# Editing a Nanobody Against a Stephania Bet v I Family Protein

The target is a Bet v I/Major latex protein domain-containing protein from Stephania.

Target sequence: MAQLSRQHVLEVESEIKCPADAFYDLLKNKIIDTPILFPEIYKSSKVLQGDGKSLGSVMHWVYVIDAKSDQYLEVKGKLTEADDEKRSLTYTAVGGDVLKTHKSFAARVSVTPKSKGSSIVKWSIIYEKLNEDDPNPLPYCDIFAGITSKYDAHFHNNHQVIN

Starting nanobody, numbered sequentially along the chain: QLQLQESGPGLVKPSETLSLTCTVSGGSISNSADIWGWIRQPPGKGLEWIGDIIYSGITDYNPSLENRVTISVDTSKNQFSLKLSSVTAADTAVYYCARARFLTGEYSRYDVRGQGTLVTVSS

In silico complex, binder last:
Amino acid sequence: MAQLSRQHVLEVESEIKCPADAFYDLLKNKIIDTPILFPEIYKSSKVLQGDGKSLGSVMHWVYVIDAKSDQYLEVKGKLTEADDEKRSLTYTAVGGDVLKTHKSFAARVSVTPKSKGSSIVKWSIIYEKLNEDDPNPLPYCDIFAGITSKYDAHFHNNHQVIN
Amino acid sequence: QLQLQESGPGLVKPSETLSLTCTVSGGSISNSADIWGWIRQPPGKGLEWIGDIIYSGITDYNPSLENRVTISVDTSKNQFSLKLSSVTAADTAVYYCARARFLTGEYSRYDVRGQGTLVTVSS
Repeated sequence: MAQLSRQHVLEVESEIKCPADAFYDLLKNKIIDTPILFPEIYKSSKVLQGDGKSLGSVMHWVYVIDAKSDQYLEVKGKLTEADDEKRSLTYTAVGGDVLKTHKSFAARVSVTPKSKGSSIVKWSIIYEKLNEDDPNPLPYCDIFAGITSKYDAHFHNNHQVIN
Repeated sequence: QLQLQESGPGLVKPSETLSLTCTVSGGSISNSADIWGWIRQPPGKGLEWIGDIIYSGITDYNPSLENRVTISVDTSKNQFSLKLSSVTAADTAVYYCARARFLTGEYSRYDVRGQGTLVTVSS
């Protein structure tokens, strides 16, 4: 857990039955499509800067913290790491609701092979809180694990070509 | 009204495991926006965060305690629990369970807390 004096890390892992390169490519190219693949949580998205796939791209998501909530949140996420060799992407918040309670907030995903046609997907939330007494952002672990689950289902269904 | 109540033995021998349960009433533990926590206050000292859990089972622990702490949830009983292994006299404290709400991207401090239970570690 968190190795810097002011910075913390929350992690969640999921095993999926997809080849690592294929799933990584799906995430990298289709992360802007979360409102289509995960509409329970993600309500809209758009690219604000860049192409949505390359370093420096800025994307905007509107989402809810829980499927039953009608309180809409937003985040502007900048792609600050894209390492195709390590199959790793980092989206750093540059605006939105998470920065009302955090000095910094970033989501990193990595996809590593486990065995024949299976992979481990790890989401890491890297954050610093504005108020040390506030709880850590555990609910985002469920949101990011949900992204993995929905994109894995999409990969296997091979039924929906979005764009 | 949401209420939290700690239960468990008030006396634990050194090297044994401290075990507490928090029973939630007047509301459901099964809410992905709620964070369920354990905190403690040793005699004459400030509050110390032990760890948190959400209803899916994902946990986050104080690094100083993580080798000895396990927090778990039983949604069917509307309860969550604390186990702290290998206790010493330094673990004597009033232990509280608590809820924090994380609904709008805003955090609040733990807004509902149990009455607390004293656990004494003694031979």

Every structure here, and every gain, loss or tie, is computed rather than measured.

## Trial 1

Q: What does L103G/Y107A, in the binder's CDR3, do to the starting design?

A: Predicted binding is stronger. Binder L103 only grazes target Q71, so glycine gives up little. A107 keeps the tyrosine's contact with target D134 but loses T101, while binder S32 and I54 gain packing against target D66 and D142, respectively. Trimming CDR3 may let the other loops settle closer. This design becomes the template, the running best on which edits are made.

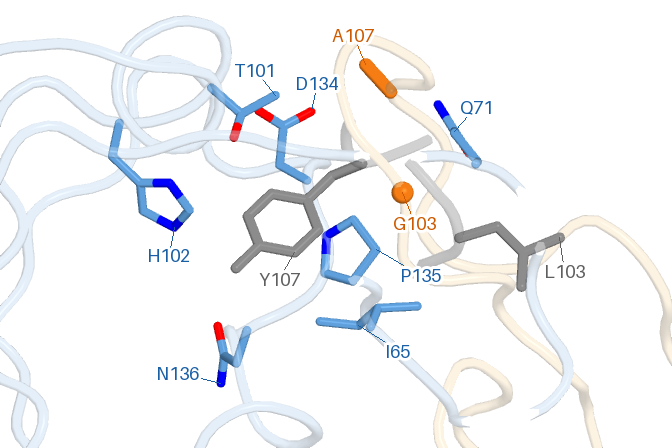
L103G/Y107A near target Q71, T101 and D134, with old side chains gray, new ones orange and target residues blue. Throughout, dashed lines are the polar contacts of just the one model drawn; the text counts only contacts that most of the models share.

## Trial 2

Q: How does the template respond to A33L/F102M/S108V?

A: Predicted binding is much weaker, and the edits are dropped. In the template, CDR3's F102 nestles among target I65, N136, P137, P139 and Y140, while binder A33 and S108 make only glancing contact. The variant has no reliable pose, so the cause could be the lost ring or added bulk at the other sites.

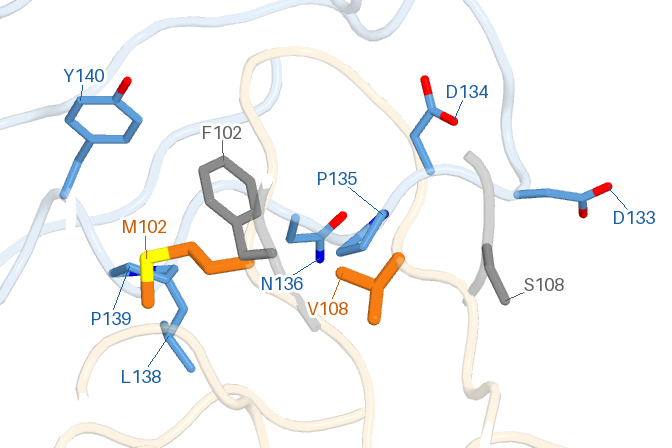
F102M/S108V overlaid on the earlier pose, near target P135, P139 and Y140.

## Trial 3

Q: What follows from S56Y alone, in CDR2?

A: Much weaker predicted binding follows, so the template stands. Binder S56 hydrogen-bonds to D142 on a target helix, whereas the variant cannot be placed with confidence. Tyrosine also has a hydroxyl, but its ring probably carries that group too far out and crowds the helix.

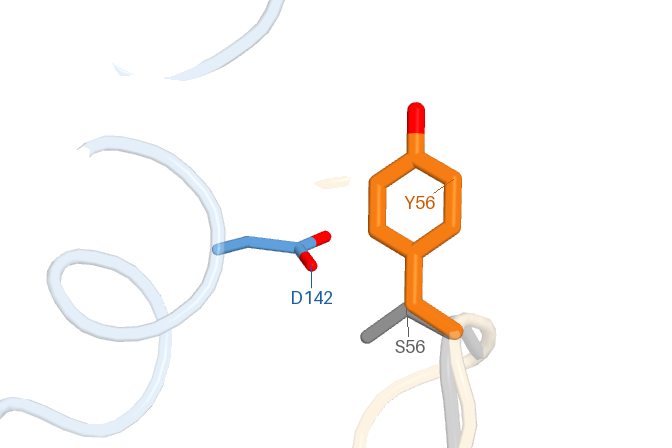
S56Y overlaid on the earlier pose, beside target D142.

## Trial 4

Q: How does N31S, in CDR1, fare?

A: It makes predicted binding stronger and joins the template. Both asparagine and serine merely brush target D66, and neighboring binder S32 loses a hydrogen bond to that aspartate. The contacts do not explain the gain.

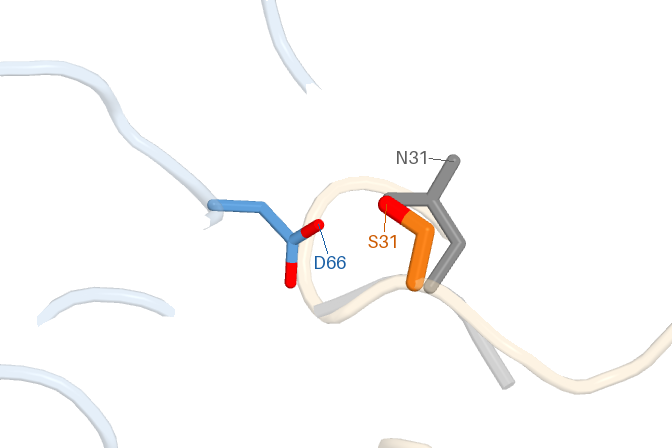
N31S beside target D66.

## Trial 5

Q: What happens with S32A/R109G?

A: Predicted binding becomes far weaker, and neither edit is kept. In the template, CDR1's S32 hydrogen-bonds to target D142 and, through its backbone, to D66. CDR3's R109 bonds to the backbone of target D134 and rests against P135, though near the like-charged K129. Removing these polar side chains may explain why no dependable pose emerges, but their effects cannot be separated.

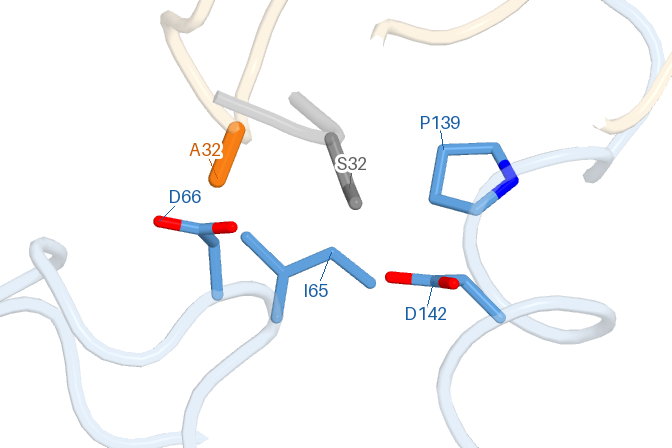
S32A overlaid on the earlier pose, near target D66 and D142.

## Trial 6

Q: What does S30Y/I58L/F102M, with an edit in each CDR, bring?

A: It brings much weaker predicted binding and is discarded. Before editing, the backbone of binder S30 bonds to target K68, binder I58 lies against target C141 and D142, and binder F102 covers the proline-rich patch. The variant's placement is uncertain. Recurring from trial 2, F102M is a suspect, since flexible methionine lacks a flat face to lay against prolines, but neither trial isolates it.

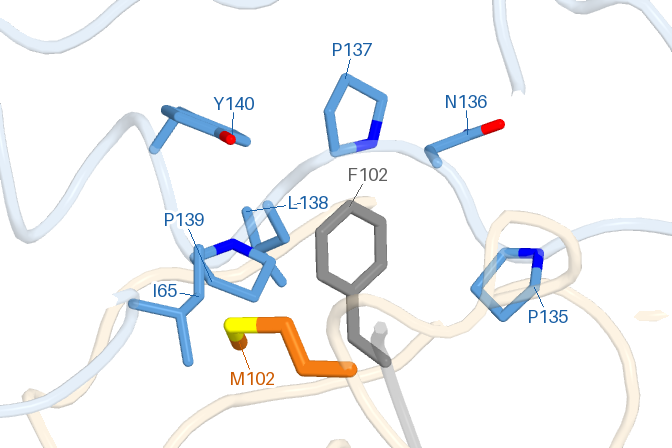
F102M overlaid on the earlier pose, among target I65, P137, P139 and Y140.

## Trial 7

Q: What is the effect of D60S, in CDR2?

A: Predicted binding is about the same, so the template keeps D60. Serine preserves the hydrogen bond to target N136 and the packing against L138, while losing L10. This position apparently does not need a negative charge.

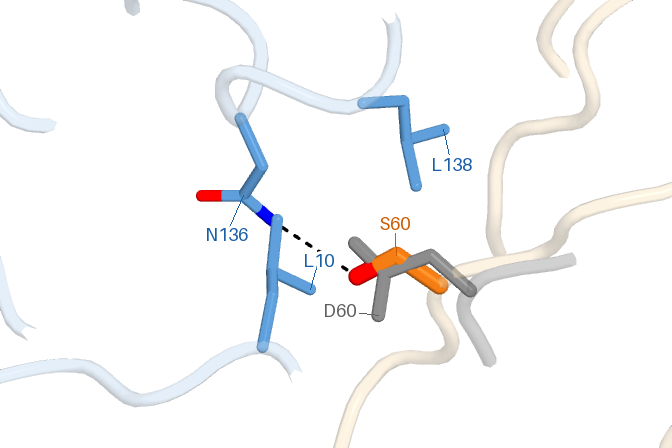
D60S with target L10, N136 and L138.

## Trial 8

Q: How does S56Y behave on the template that carries S31?

A: Predicted binding is again much weaker, and S56 stays. The edit replaces the serine bonded to target D142 and leaves no trustworthy pose. Seeing this on both templates suggests that space here is limited.

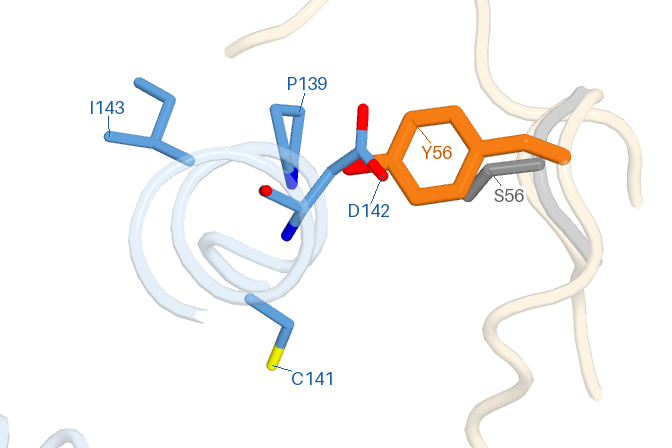
S56Y overlaid on the earlier pose, near target P139, C141, D142 and I143.

## Trial 9

Q: Where does S31K/S56N/S108M lead?

A: It leads to far weaker predicted binding, leaving the template unchanged. Binder S31 and S108 only skim target D66 and P135, respectively, whereas binder S56 bonds to target D142. Asparagine can donate a hydrogen bond but may be too long here. With combined edits and an unresolved pose, that remains a guess.

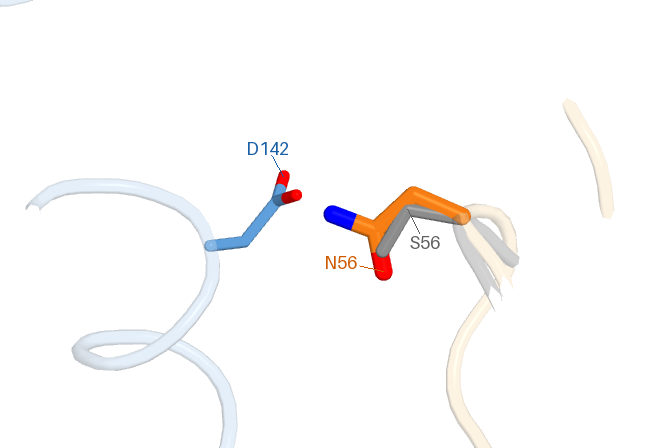
S56N overlaid on the earlier pose, beside target D142.

## Trial 10

Q: What comes of S32I/S56N/S108I?

A: The variant is much weaker in predicted binding and is set aside. The template's S32 and S56 both hydrogen-bond to target D142, while its S108 hardly reaches target P135. Isoleucine has no hydroxyl and asparagine has a different reach, so the grip on D142 may be disrupted, though there is no credible pose to inspect.

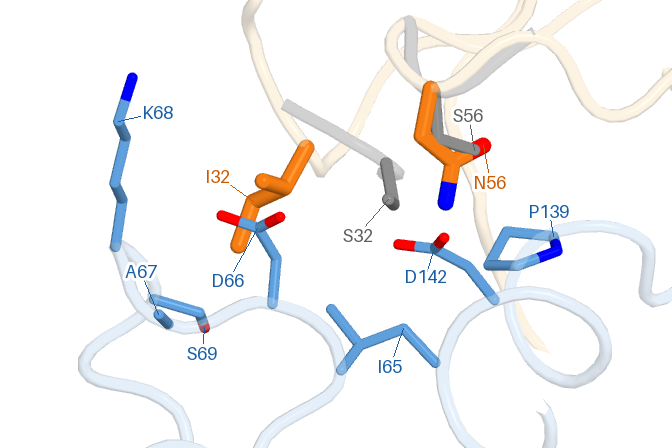
S32I/S56N overlaid on the earlier pose, near target D66 and D142.

## Trial 11

Q: How does S31Y/D60S/G105K compare with the template?

A: Predicted binding is stronger, and all three edits carry forward. Binder Y31 lies against target D66 and K68, where serine only grazes D66. In CDR3, G105 scarcely meets target T101, but K105 reaches target Q71 and L73 and forms a salt bridge with D97, despite the nearby positive K100. Binder S60 keeps the bond to target N136. Since D60S alone is neutral, the added reach at 31, 105 or both probably supplies the gain.

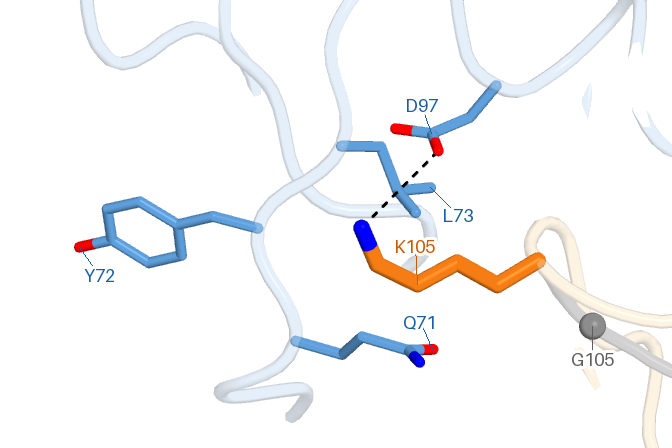
G105K near target Q71, L73 and D97, with the old binder overlaid on the new pose.

## Trial 12

Q: What does I58D/F102R/K105S do?

A: It makes predicted binding much weaker, and the template stands. Binder I58 touches target C141 and binder F102 sits against target I65, P137, P139 and Y140, so the edits put charges onto largely nonpolar surfaces, where shedding water is probably costly. Serine also cannot replace the lysine's salt bridge to target D97. No reliable pose shows which matters most.

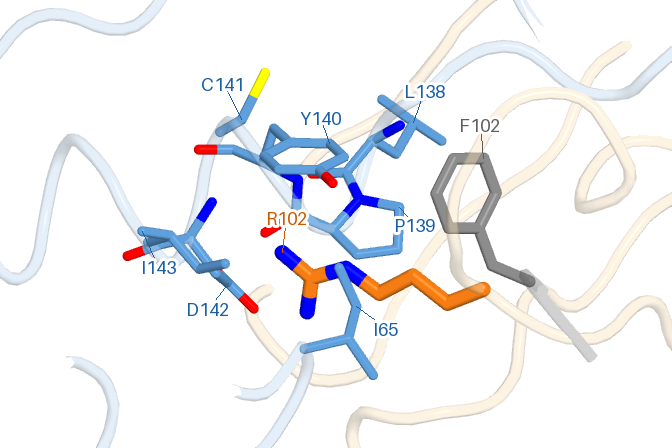
F102R overlaid on the earlier pose, near target I65, P139 and Y140.

## Trial 13

Q: How does Y31W/K105R/S108D turn out?

A: Predicted binding holds roughly level, and the edits are not adopted. Binder W31 keeps the contacts with target D66 and K68 and adds S69, while binder D108 meets target P135 as serine does. R105 trades the lysine's packing and salt bridge for a hydrogen bond to the backbone of target Y72. Either the salt bridge is dispensable or other changes offset its loss.

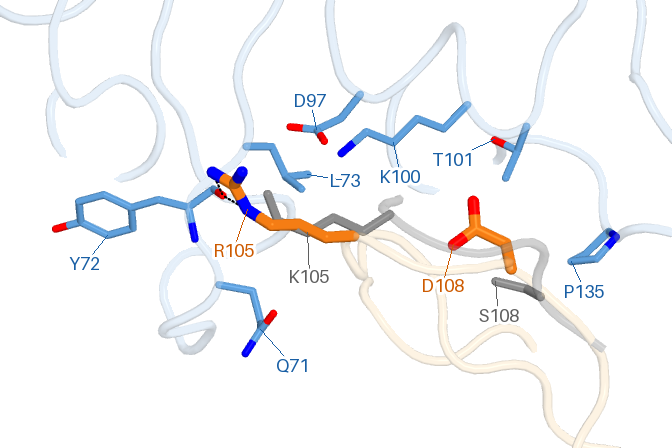
K105R/S108D with target Y72, D97, K100 and P135.

## Trial 14

Q: What results from S32F/F102Y/K105S?

A: Far weaker predicted binding results, so none is retained. Binder F32 loses the serine's hydrogen bonds to target D66, the backbone of binder S30 releases target K68, and binder S105 lacks the salt bridge to target D97. Binder Y102 keeps the ring's packing and adds a hydrogen bond to target H102. The lost contacts point toward S32F or K105S, without clearing F102Y.

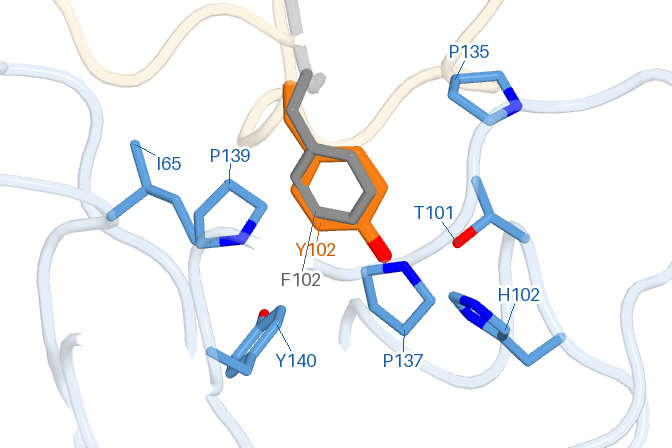
F102Y among target I65, H102, P137, P139 and Y140.

## Trial 15

Q: How does the template respond to Y31S/I35V/E106Y?

A: Predicted binding is stronger, and the edits are kept. In CDR1, S31 swaps the tyrosine's packing for a hydrogen bond to target D66, and V35 touches target L138 as well as isoleucine's partner, P139. Binder S32 shifts a hydrogen bond from target D66 to D142, and binder F102 exchanges target Y140 for P135. Like the glutamate, binder Y106 only brushes target T101. Smaller CDR1 residues may seat the loop better, though removing a negative charge could also help.

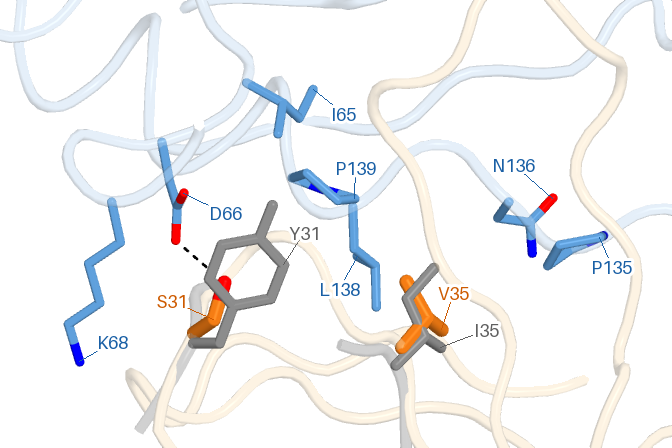
Y31S/I35V near target D66, K68, L138 and P139.

## What the predictions favor

The best design comes from trial 15. It carries N31S/I35V/D60S/L103G/G105K/E106Y/Y107A, with a confidently modelled interface and much stronger predicted binding than the start.

Final sequence: QLQLQESGPGLVKPSETLSLTCTVSGGSISSSADVWGWIRQPPGKGLEWIGDIIYSGITSYNPSLENRVTISVDTSKNQFSLKLSSVTAADTAVYYCARARFGTKYASRYDVRGQGTLVTVSS

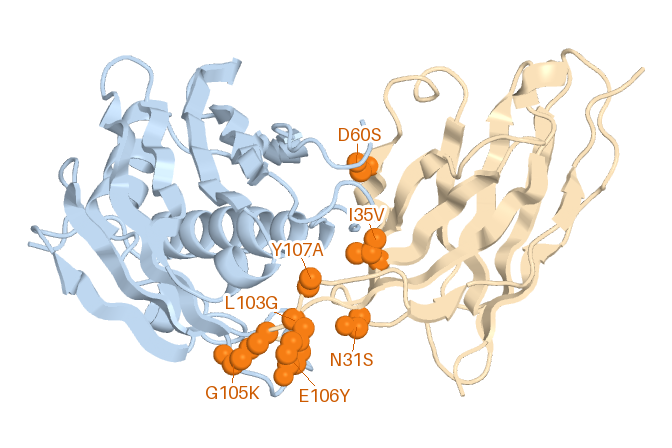
The final complex, with the target pale blue, the binder pale orange and side chains that differ from the start as orange spheres.

The predictions favor nonpolar cover for the target's proline-rich stretch from P135 to C141. Binder V35, I54, I58, A100, F102 and Y110 provide it, with the F102 ring also reaching target I65. Beside this patch they favor small hydrogen-bond donors: binder S32 and S56 for target D142, and binder S31 for target D66.

Elsewhere there is more freedom. Binder position 31 also accepts aromatic residues, and 60 takes aspartate or serine. A long, positive side chain at 105 appears to suit the region around target Y72 and D97, and small residues at 103 and 107 are favored as a pair.

The clearest thing to avoid is bulk at binder position 56, where tyrosine alone makes predicted binding much weaker. Replacing S32 or F102, or putting charges against the nonpolar patch, also looks unfavorable, although that evidence comes only from combined edits.